Shaping a nanobody against an ACB domain-containing protein

The target is an ACB domain-containing protein, a member of a helical family known for binding acyl-CoA. The site in question combines helix surfaces with a loop, and mixes hydrophobic side chains with polar and charged ones.

Target sequence: MSAEAKFNKAVSIVGSLPKDGPVQPTQDDQLTFYGLYKQATVGDVTSKRPGMFDLAGKYKWDAWNKNQGMSKEDAQQAYVDALLEILKKHEDEGDSAQYIEQIQNA

The binder is a nanobody of 117 residues, which starts as: QLQLVESGGGLVQAGGSMRLSCAASGSYWQALDGWHRQAPGKQRELVAAISNDGTWYDDSVKGRFTISRDNTKNTVYLQMNSLKVEDTAVYYCARTVAILLTMKKYWGQGTQVTVSS

The predicted pose of the binder on its target:
């Protein structure tokens, strides 16, 4: 199965996680997903780092920039791996086992 | 919940100095901290800001005011020198943090600074 197919499934799962469910990505997890998503879909960041008053923008830029040099395919796989790591910690809770199977069979 | 408590305001003569303090509860790495002021009949304005990336000052206070912070005490300071009557205002401490890829700004209740001629 291609990294792209698994990546698309993983992105869908992250966007659909229940807010009151057992899987709650931390702020660091959310930034990791954001940075890898941008690397996987756009590639290396080319914009300038935002100024001091755009604090959230700086966090996003830094999360994207740390992946500089990573191929789009490798970023897709890294996104998938990051989600799987979180889901496996909660494999017995909510829909986590189902999500893992969906990603693996994608 | 983040709380900010200002201290150090009061009455000072023009040309004098005053140091404001803002004690914060909770620690946020890479916070953007600032001092704002609001004079009677005017909008609240940012006068100084500090982050891990550096400092910023409004032109009206540049060279006279210095913002700093002590991470061990989780406290932000505003040293105000060469005070002018025009600096009279309520001064508010603010802290901006990033939460879930957005920003949230917290405010203190303010401290009055009155500069007399």
């Amino acid at each position: 199965m291609s990294a792209e197919a698994k990546f698309n499934k993983a992105v869908s799962i992250v966007g659909s996680l229940p807010k009151d469910g057992p899987v709650q990505p931390t702020q660091d997890d959310q930034l990791t997903f954001y940075g890898l998503y941008k690397q996987a879909t756009v590639g290396d960041v080319t914009s300038k780092r935002p100024g001091m008053f755009d604090l959230a923008g700086k966090y996003k830029w830094d999360a994207w920039n740390k992946n500089q040099g990573m191929s789009k395919e490798d970023a897709q796989q890294a996104y998938v791996d990051a989600l799987l790591e979180i889901l496996k910690k909660h494999e017995d809770e909510g829909d986590s086992a189902q999500y893992i199977e969906q990603i693996q069979n994608a | 919940q983040l709380q900010l408590v200002e201290s150090g305001g009061g009455l000072v003569q023009a040309g004098g100095s005053m140091r404001l303090s803002c004690a914060a509860s909770g620690s946020y790495w890479q916070a953007l901290d600032g001092w704002h002021r609001q004079a009677p009949g005017k909008q609240r304005e940012l006068v100084a800001a500090i982050s891990n990336d550096g400092t910023w000052y409004d032109d009206s206070v540049k060279g006279r005011f210095t913002i700093s912070r002590d991470n061990t005490k989780n406290t932000v300071y505003l040293q105000m020198n060469s005070l002018k009557v025009e600096d009279t205002a309520v001064y508010y401490c603010a802290r901006t943090v990033a939460i879930l890829l957005t920003m949230k700004k917290y405010w203190g209740q303010g401290t009055q600074v009155t500069v007399s001629s």

Numbering runs sequentially along each chain and follows no antibody scheme. All structures and outcomes here come from computational modelling of the interface, not from laboratory measurement. Each round mutates the best design so far, called the reference, and is compared with it. The first reference is the starting nanobody, which cannot be placed on the target with confidence.

Round 1. M103→A, in the binder's CDR3 loop, comes out ahead in the prediction. The nanobody now takes up a defined position, with A103 just grazing target A56. Alanine offers little contact, so the gain may come from removing a long side chain that was in the way. The mutation is carried forward.

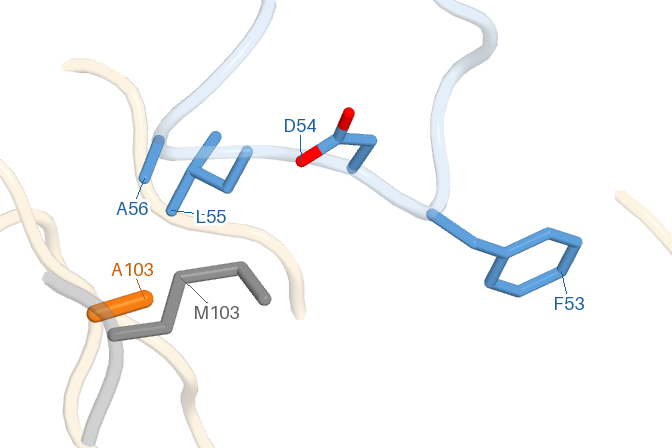
M103→A beside target F53, D54, L55 and A56, with the old side chain in gray, the new one in orange and target residues in blue. The close-ups each come from a single predicted structure, whose polar contacts are dashed; only those that persist from model to model count as bonds in the text.

Round 2. L32→F + W56→V + A98→S, one mutation in each CDR, is predicted to be severely damaging. In the reference, L32 rests against target M52 and F53, W56 against target F53, and A98 against target Y59. The variant has no reliable placement. Disturbing several hydrophobic contacts at once is a plausible cause, though the blame cannot be apportioned.

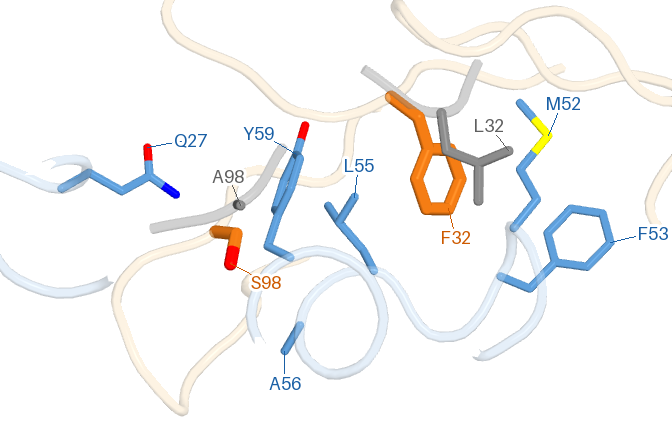
A98→S and L32→F with target Q27, M52, F53, L55, A56 and Y59.

Round 3. With A31→S + S51→R + T55→S, the modelled interface deteriorates. The original residues make only glancing contacts: A31 with target Y59, S51 with target M52 and K58, and T55 with target M52. Afterwards the nanobody's position is uncertain. An arginine near the positive K58 of the target could be repelled, but that mutation is not tested alone.

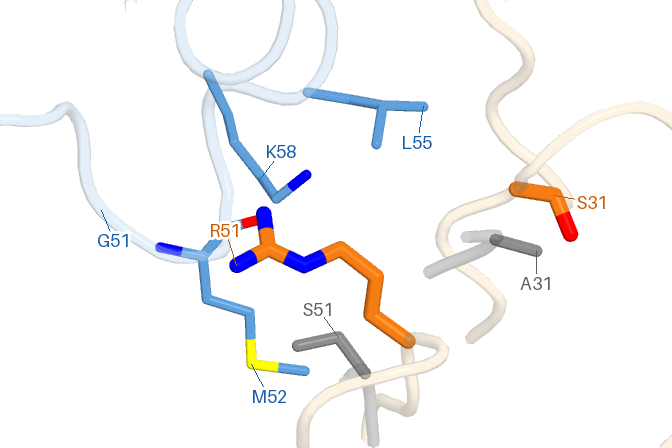
S51→R and A31→S with target G51, M52, L55 and K58.

Round 4. Q30→Y, in CDR1, comes out behind in the prediction. The binder's glutamine lies against target Y59 and also makes a backbone hydrogen bond with it. With tyrosine, no dependable arrangement emerges, leaving no new contacts to explain the loss.

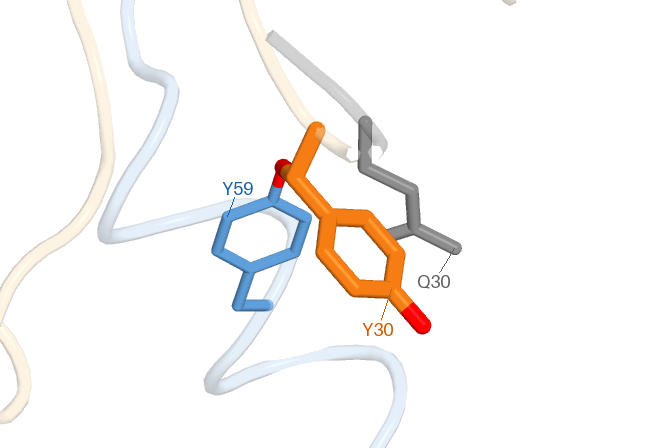
The binder's Q30→Y next to target Y59.

Round 5. L32→V is predicted to be damaging. Leucine leans on target M52 and F53, whereas the valine variant cannot be positioned with confidence. Valine is also hydrophobic, but it is shorter and branches closer to the backbone, so it may not reach this target loop.

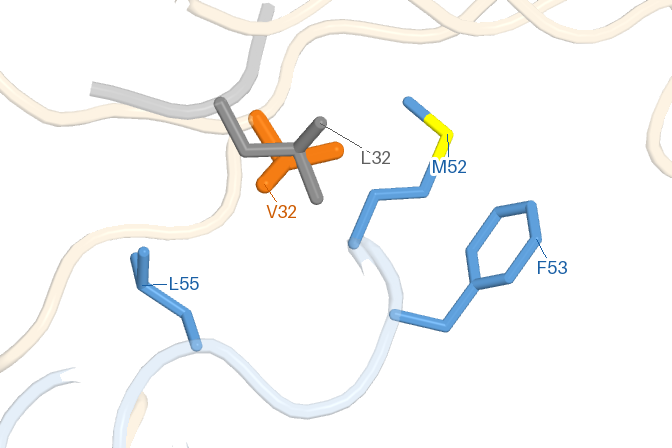
L32→V with target M52, F53 and L55.

Round 6. Q30→Y + S51→D + L100→G improves the modelled interface. Y30 gives up the backbone hydrogen bond to target Y59 but lies against both that residue and target L31. D51 settles against target M52 and forms a salt bridge with target K58, residues that serine only brushed. G100 keeps the backbone hydrogen bond to target Q27 and adds another to target Y59, which also gains a backbone bond with binder T102. Since Q30→Y lost on its own, the gain presumably depends on one or both of its companions. All three mutations enter the reference.

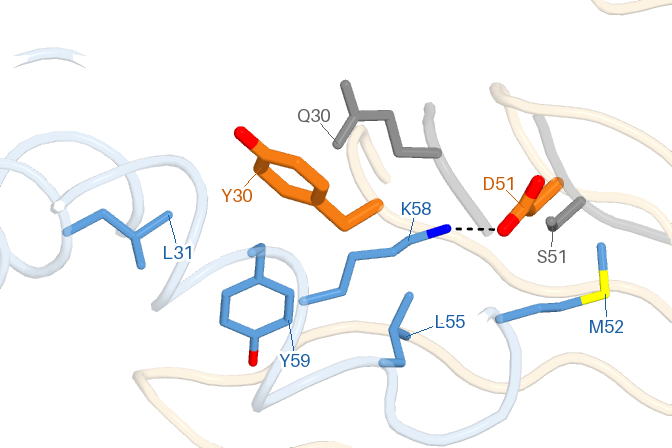
Q30→Y and S51→D with target L31, M52, L55, K58 and Y59.

Round 7. L101→G, in CDR3, falls far behind in the prediction. The leucine nestles among target Q30, L31, Y34 and K60, and without it the nanobody has no settled position. Glycine removes the side chain and loosens the backbone, probably costing the loop a hydrophobic anchor.

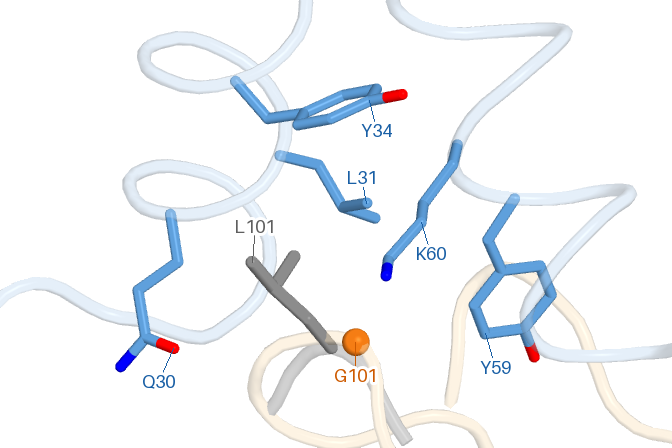
L101→G with target Q30, L31, Y34, Y59 and K60.

Round 8. The modelled interface deteriorates with D51→L, in CDR2. Leucine makes nonpolar contact with target M52, L55 and K58, but the salt bridge disappears, as does the backbone hydrogen bond between binder T102 and target Y59. Pairing with the lysine's charge appears to be worth more than the added packing.

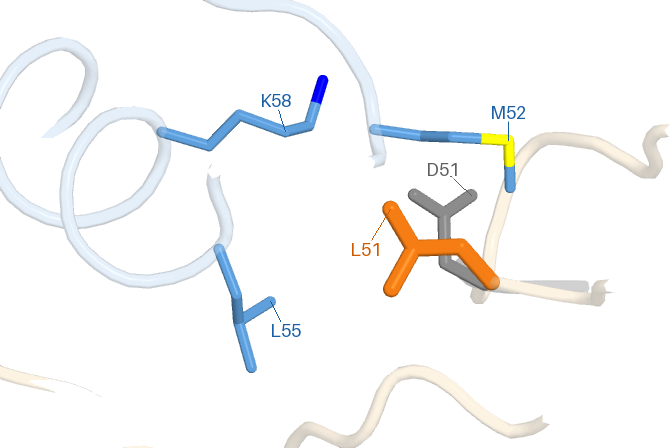
D51→L with target M52, L55 and K58.

Round 9. L101→H comes out behind in the prediction. Where leucine fits closely, histidine only skims target Y34, A56 and K60. Backbone hydrogen bonds shift too: binder A98 gains one with target Q27, while G100 loses its bond to that residue and T102 its bond to target Y59. A flat, more polar ring seems a poor match for this patch.

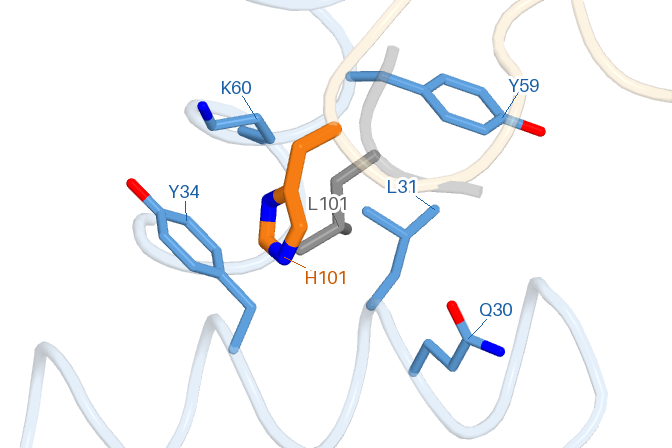
L101→H with target Q30, L31, Y34, Y59 and K60.

Round 10. D51→Y + D53→Q + W56→V, all in CDR2, is predicted to be highly damaging. In the reference, D51 pairs with target K58, D53 forms salt bridges with target R49 and K58, and W56 covers target F53. The variant cannot be placed reliably. The lost negative charges, the lost aromatic surface or both could be responsible.

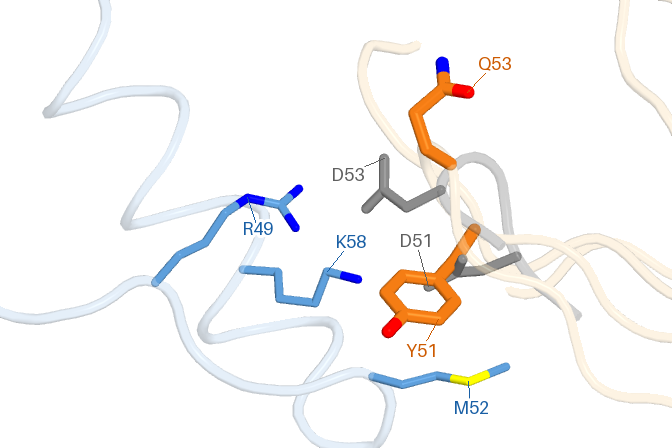
D51→Y and D53→Q with target R49, M52 and K58.

Round 11. A98→L, in CDR3, is predicted to be strongly advantageous. Alanine sits against target Y59, while leucine reaches target Q27, L31 and A56. Binder Y30 also gains contact with target Q27 and a hydrogen bond to target D28, although T102 loses its backbone bond to target Y59. The larger side chain likely fills spare room and helps seat CDR1. L98 joins the reference.

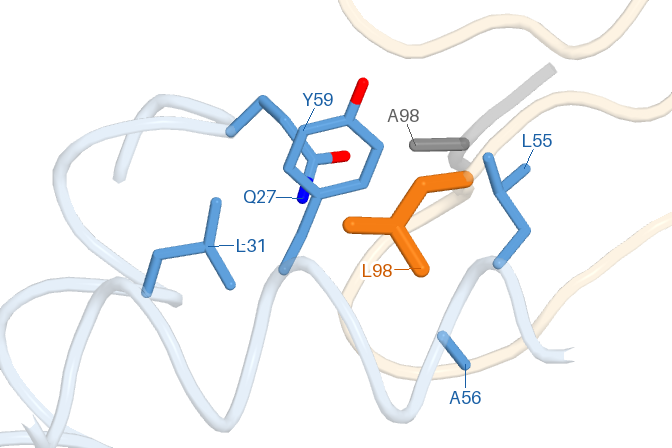
A98→L with target Q27, L31, L55, A56 and Y59.

Round 12. D51→L, now alongside L98, again comes out behind in the prediction. Leucine meets target M52, L55 and K58 as before, and binder L32 picks up target L55, but the salt bridge from position 51 is gone. The same result in a second background strengthens the case for a negative charge here.

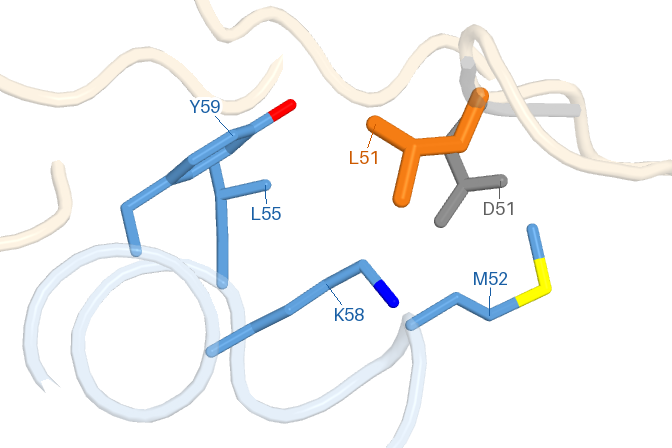
D51→L with target M52, L55, K58 and Y59.

Round 13. Y30→R + W56→Y + K104→V is predicted to be tolerated, finishing about level. R30 still lies along target L31 and Y59, hydrogen bonds to target Q27 and forms a salt bridge with target D28. Y56 keeps an aromatic ring on target F53, and binder position 104 makes no lasting contact either way. Elsewhere, L32 and L98 gain target L55, L98 leaves target L31, and the backbone bond to target Q27 passes from G100 to L98. Gains and losses seem to cancel, and the reference stays unchanged.

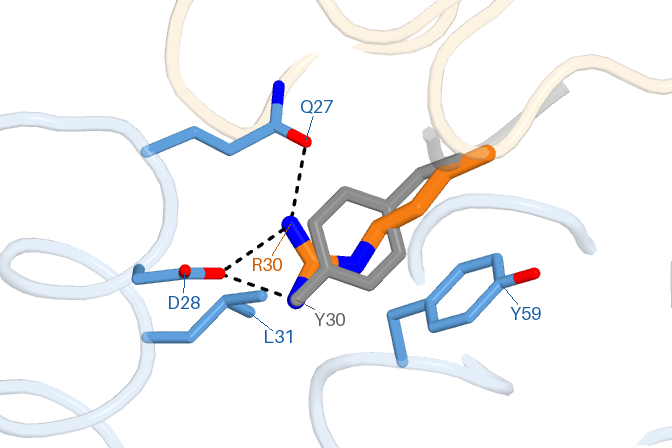
Y30→R with target Q27, D28, L31 and Y59.

Round 14. With A31→L, in CDR1, the modelled interface deteriorates sharply. Alanine only grazes target L55, whereas leucine presses against target L55 and Y59. Binder L32 also gains target L55, and L98 a backbone bond to target Q27. However, the neighbouring Y30 loses its contacts with target Q27 and L31 and its hydrogen bond to target D28. The extra bulk probably pushes CDR1 out of place, a cost the new contacts do not repay.

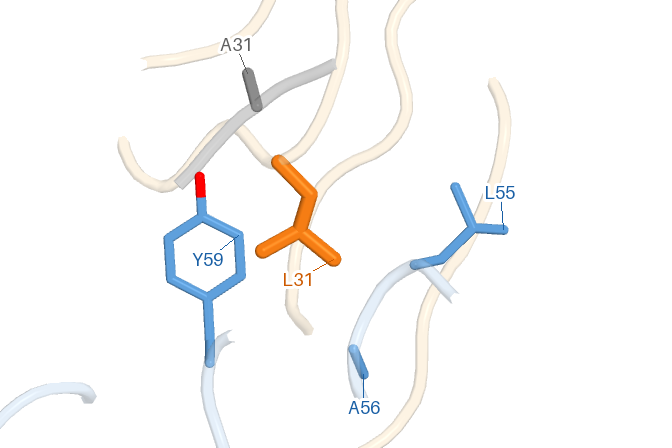
The binder's A31→L with target L55, A56 and Y59.

Round 15. N52→G + D53→G + L101→I trails the reference in the prediction. The glycines make no sustained contact, removing the hydrogen bond from N52 to target Y59 and the salt bridges from D53 to target R49 and K58. I101 retains target L31, Y34 and K60 and adds target Q30. This points to CDR2 as the likelier cause, without showing that isoleucine is harmless.

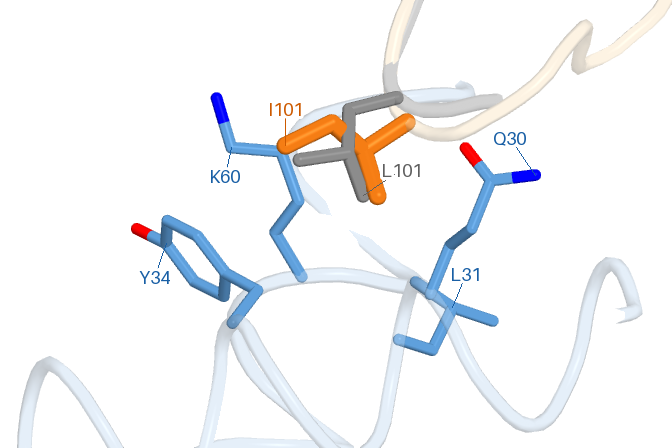
L101→I with target Q30, L31, Y34 and K60.

Round 16. D51→Y + L98→K + T102→I is predicted to be very damaging. It removes the acid facing target K58, puts a charge where L98 meets target Q27, L31 and A56, and replaces a threonine that hardly reaches target A56. No trustworthy placement remains. The first two mutations are the natural suspects, though neither is isolated.

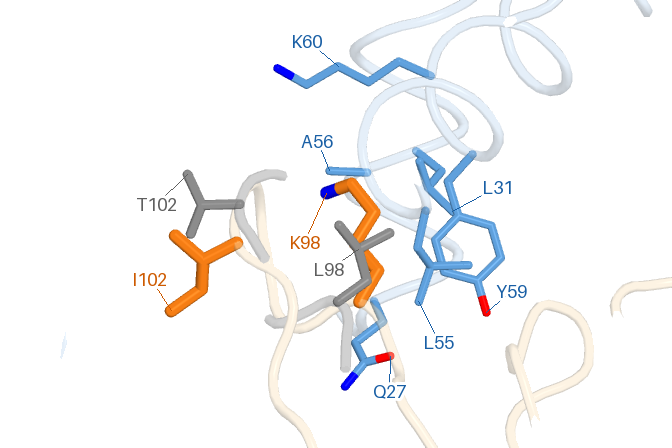
L98→K and T102→I with target Q27, L31, L55, A56, Y59 and K60.

The best design overall is the reference from round 11, carrying Q30→Y + S51→D + A98→L + L100→G + M103→A. It comes out far ahead of the start in the prediction, and its interface is modelled with confidence.

Final sequence: QLQLVESGGGLVQAGGSMRLSCAASGSYWYALDGWHRQAPGKQRELVAAIDNDGTWYDDSVKGRFTISRDNTKNTVYLQMNSLKVEDTAVYYCARTVLIGLTAKKYWGQGTQVTVSS

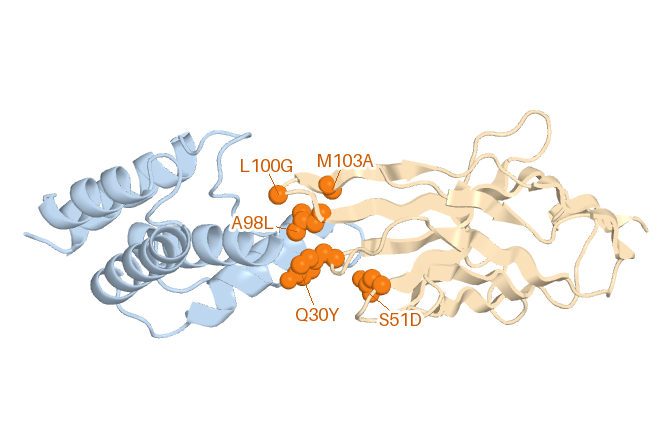
The whole final complex, with the target in pale blue, the binder in pale orange and side chains that differ from the start as orange spheres.

So what does this target want from a binder? Against its helices, the predictions favor leucines at binder positions 98 and 101, which together cover the surface around target L31, Y34 and A56. Between them, G100 makes a backbone hydrogen bond to target Q27. Binder Y30 spans target Q27, D28, L31 and Y59, but its value depends on the surrounding sequence, and arginine is tolerated there in one combination.

Around the target's loop, the predictions favor hydrophobic cover next to negative charge. Binder L32 meets target M52 and F53, and the latter is also enclosed by the binder's A49, W56 and framework residue L46, while T96 rests on target L55. Tyrosine may also serve at binder position 56. The binder's D51 and D53 pair with target K58, D53 also reaches target R49, and N52 hydrogen bonds to target Y59.

The predictions favor keeping alanine at binder positions 31 and 103, where bulkier residues fare worse. They also argue against shortening L32, replacing L101 with glycine or histidine, and trading the CDR2 acids for neutral side chains, even when the replacement touches more of the target.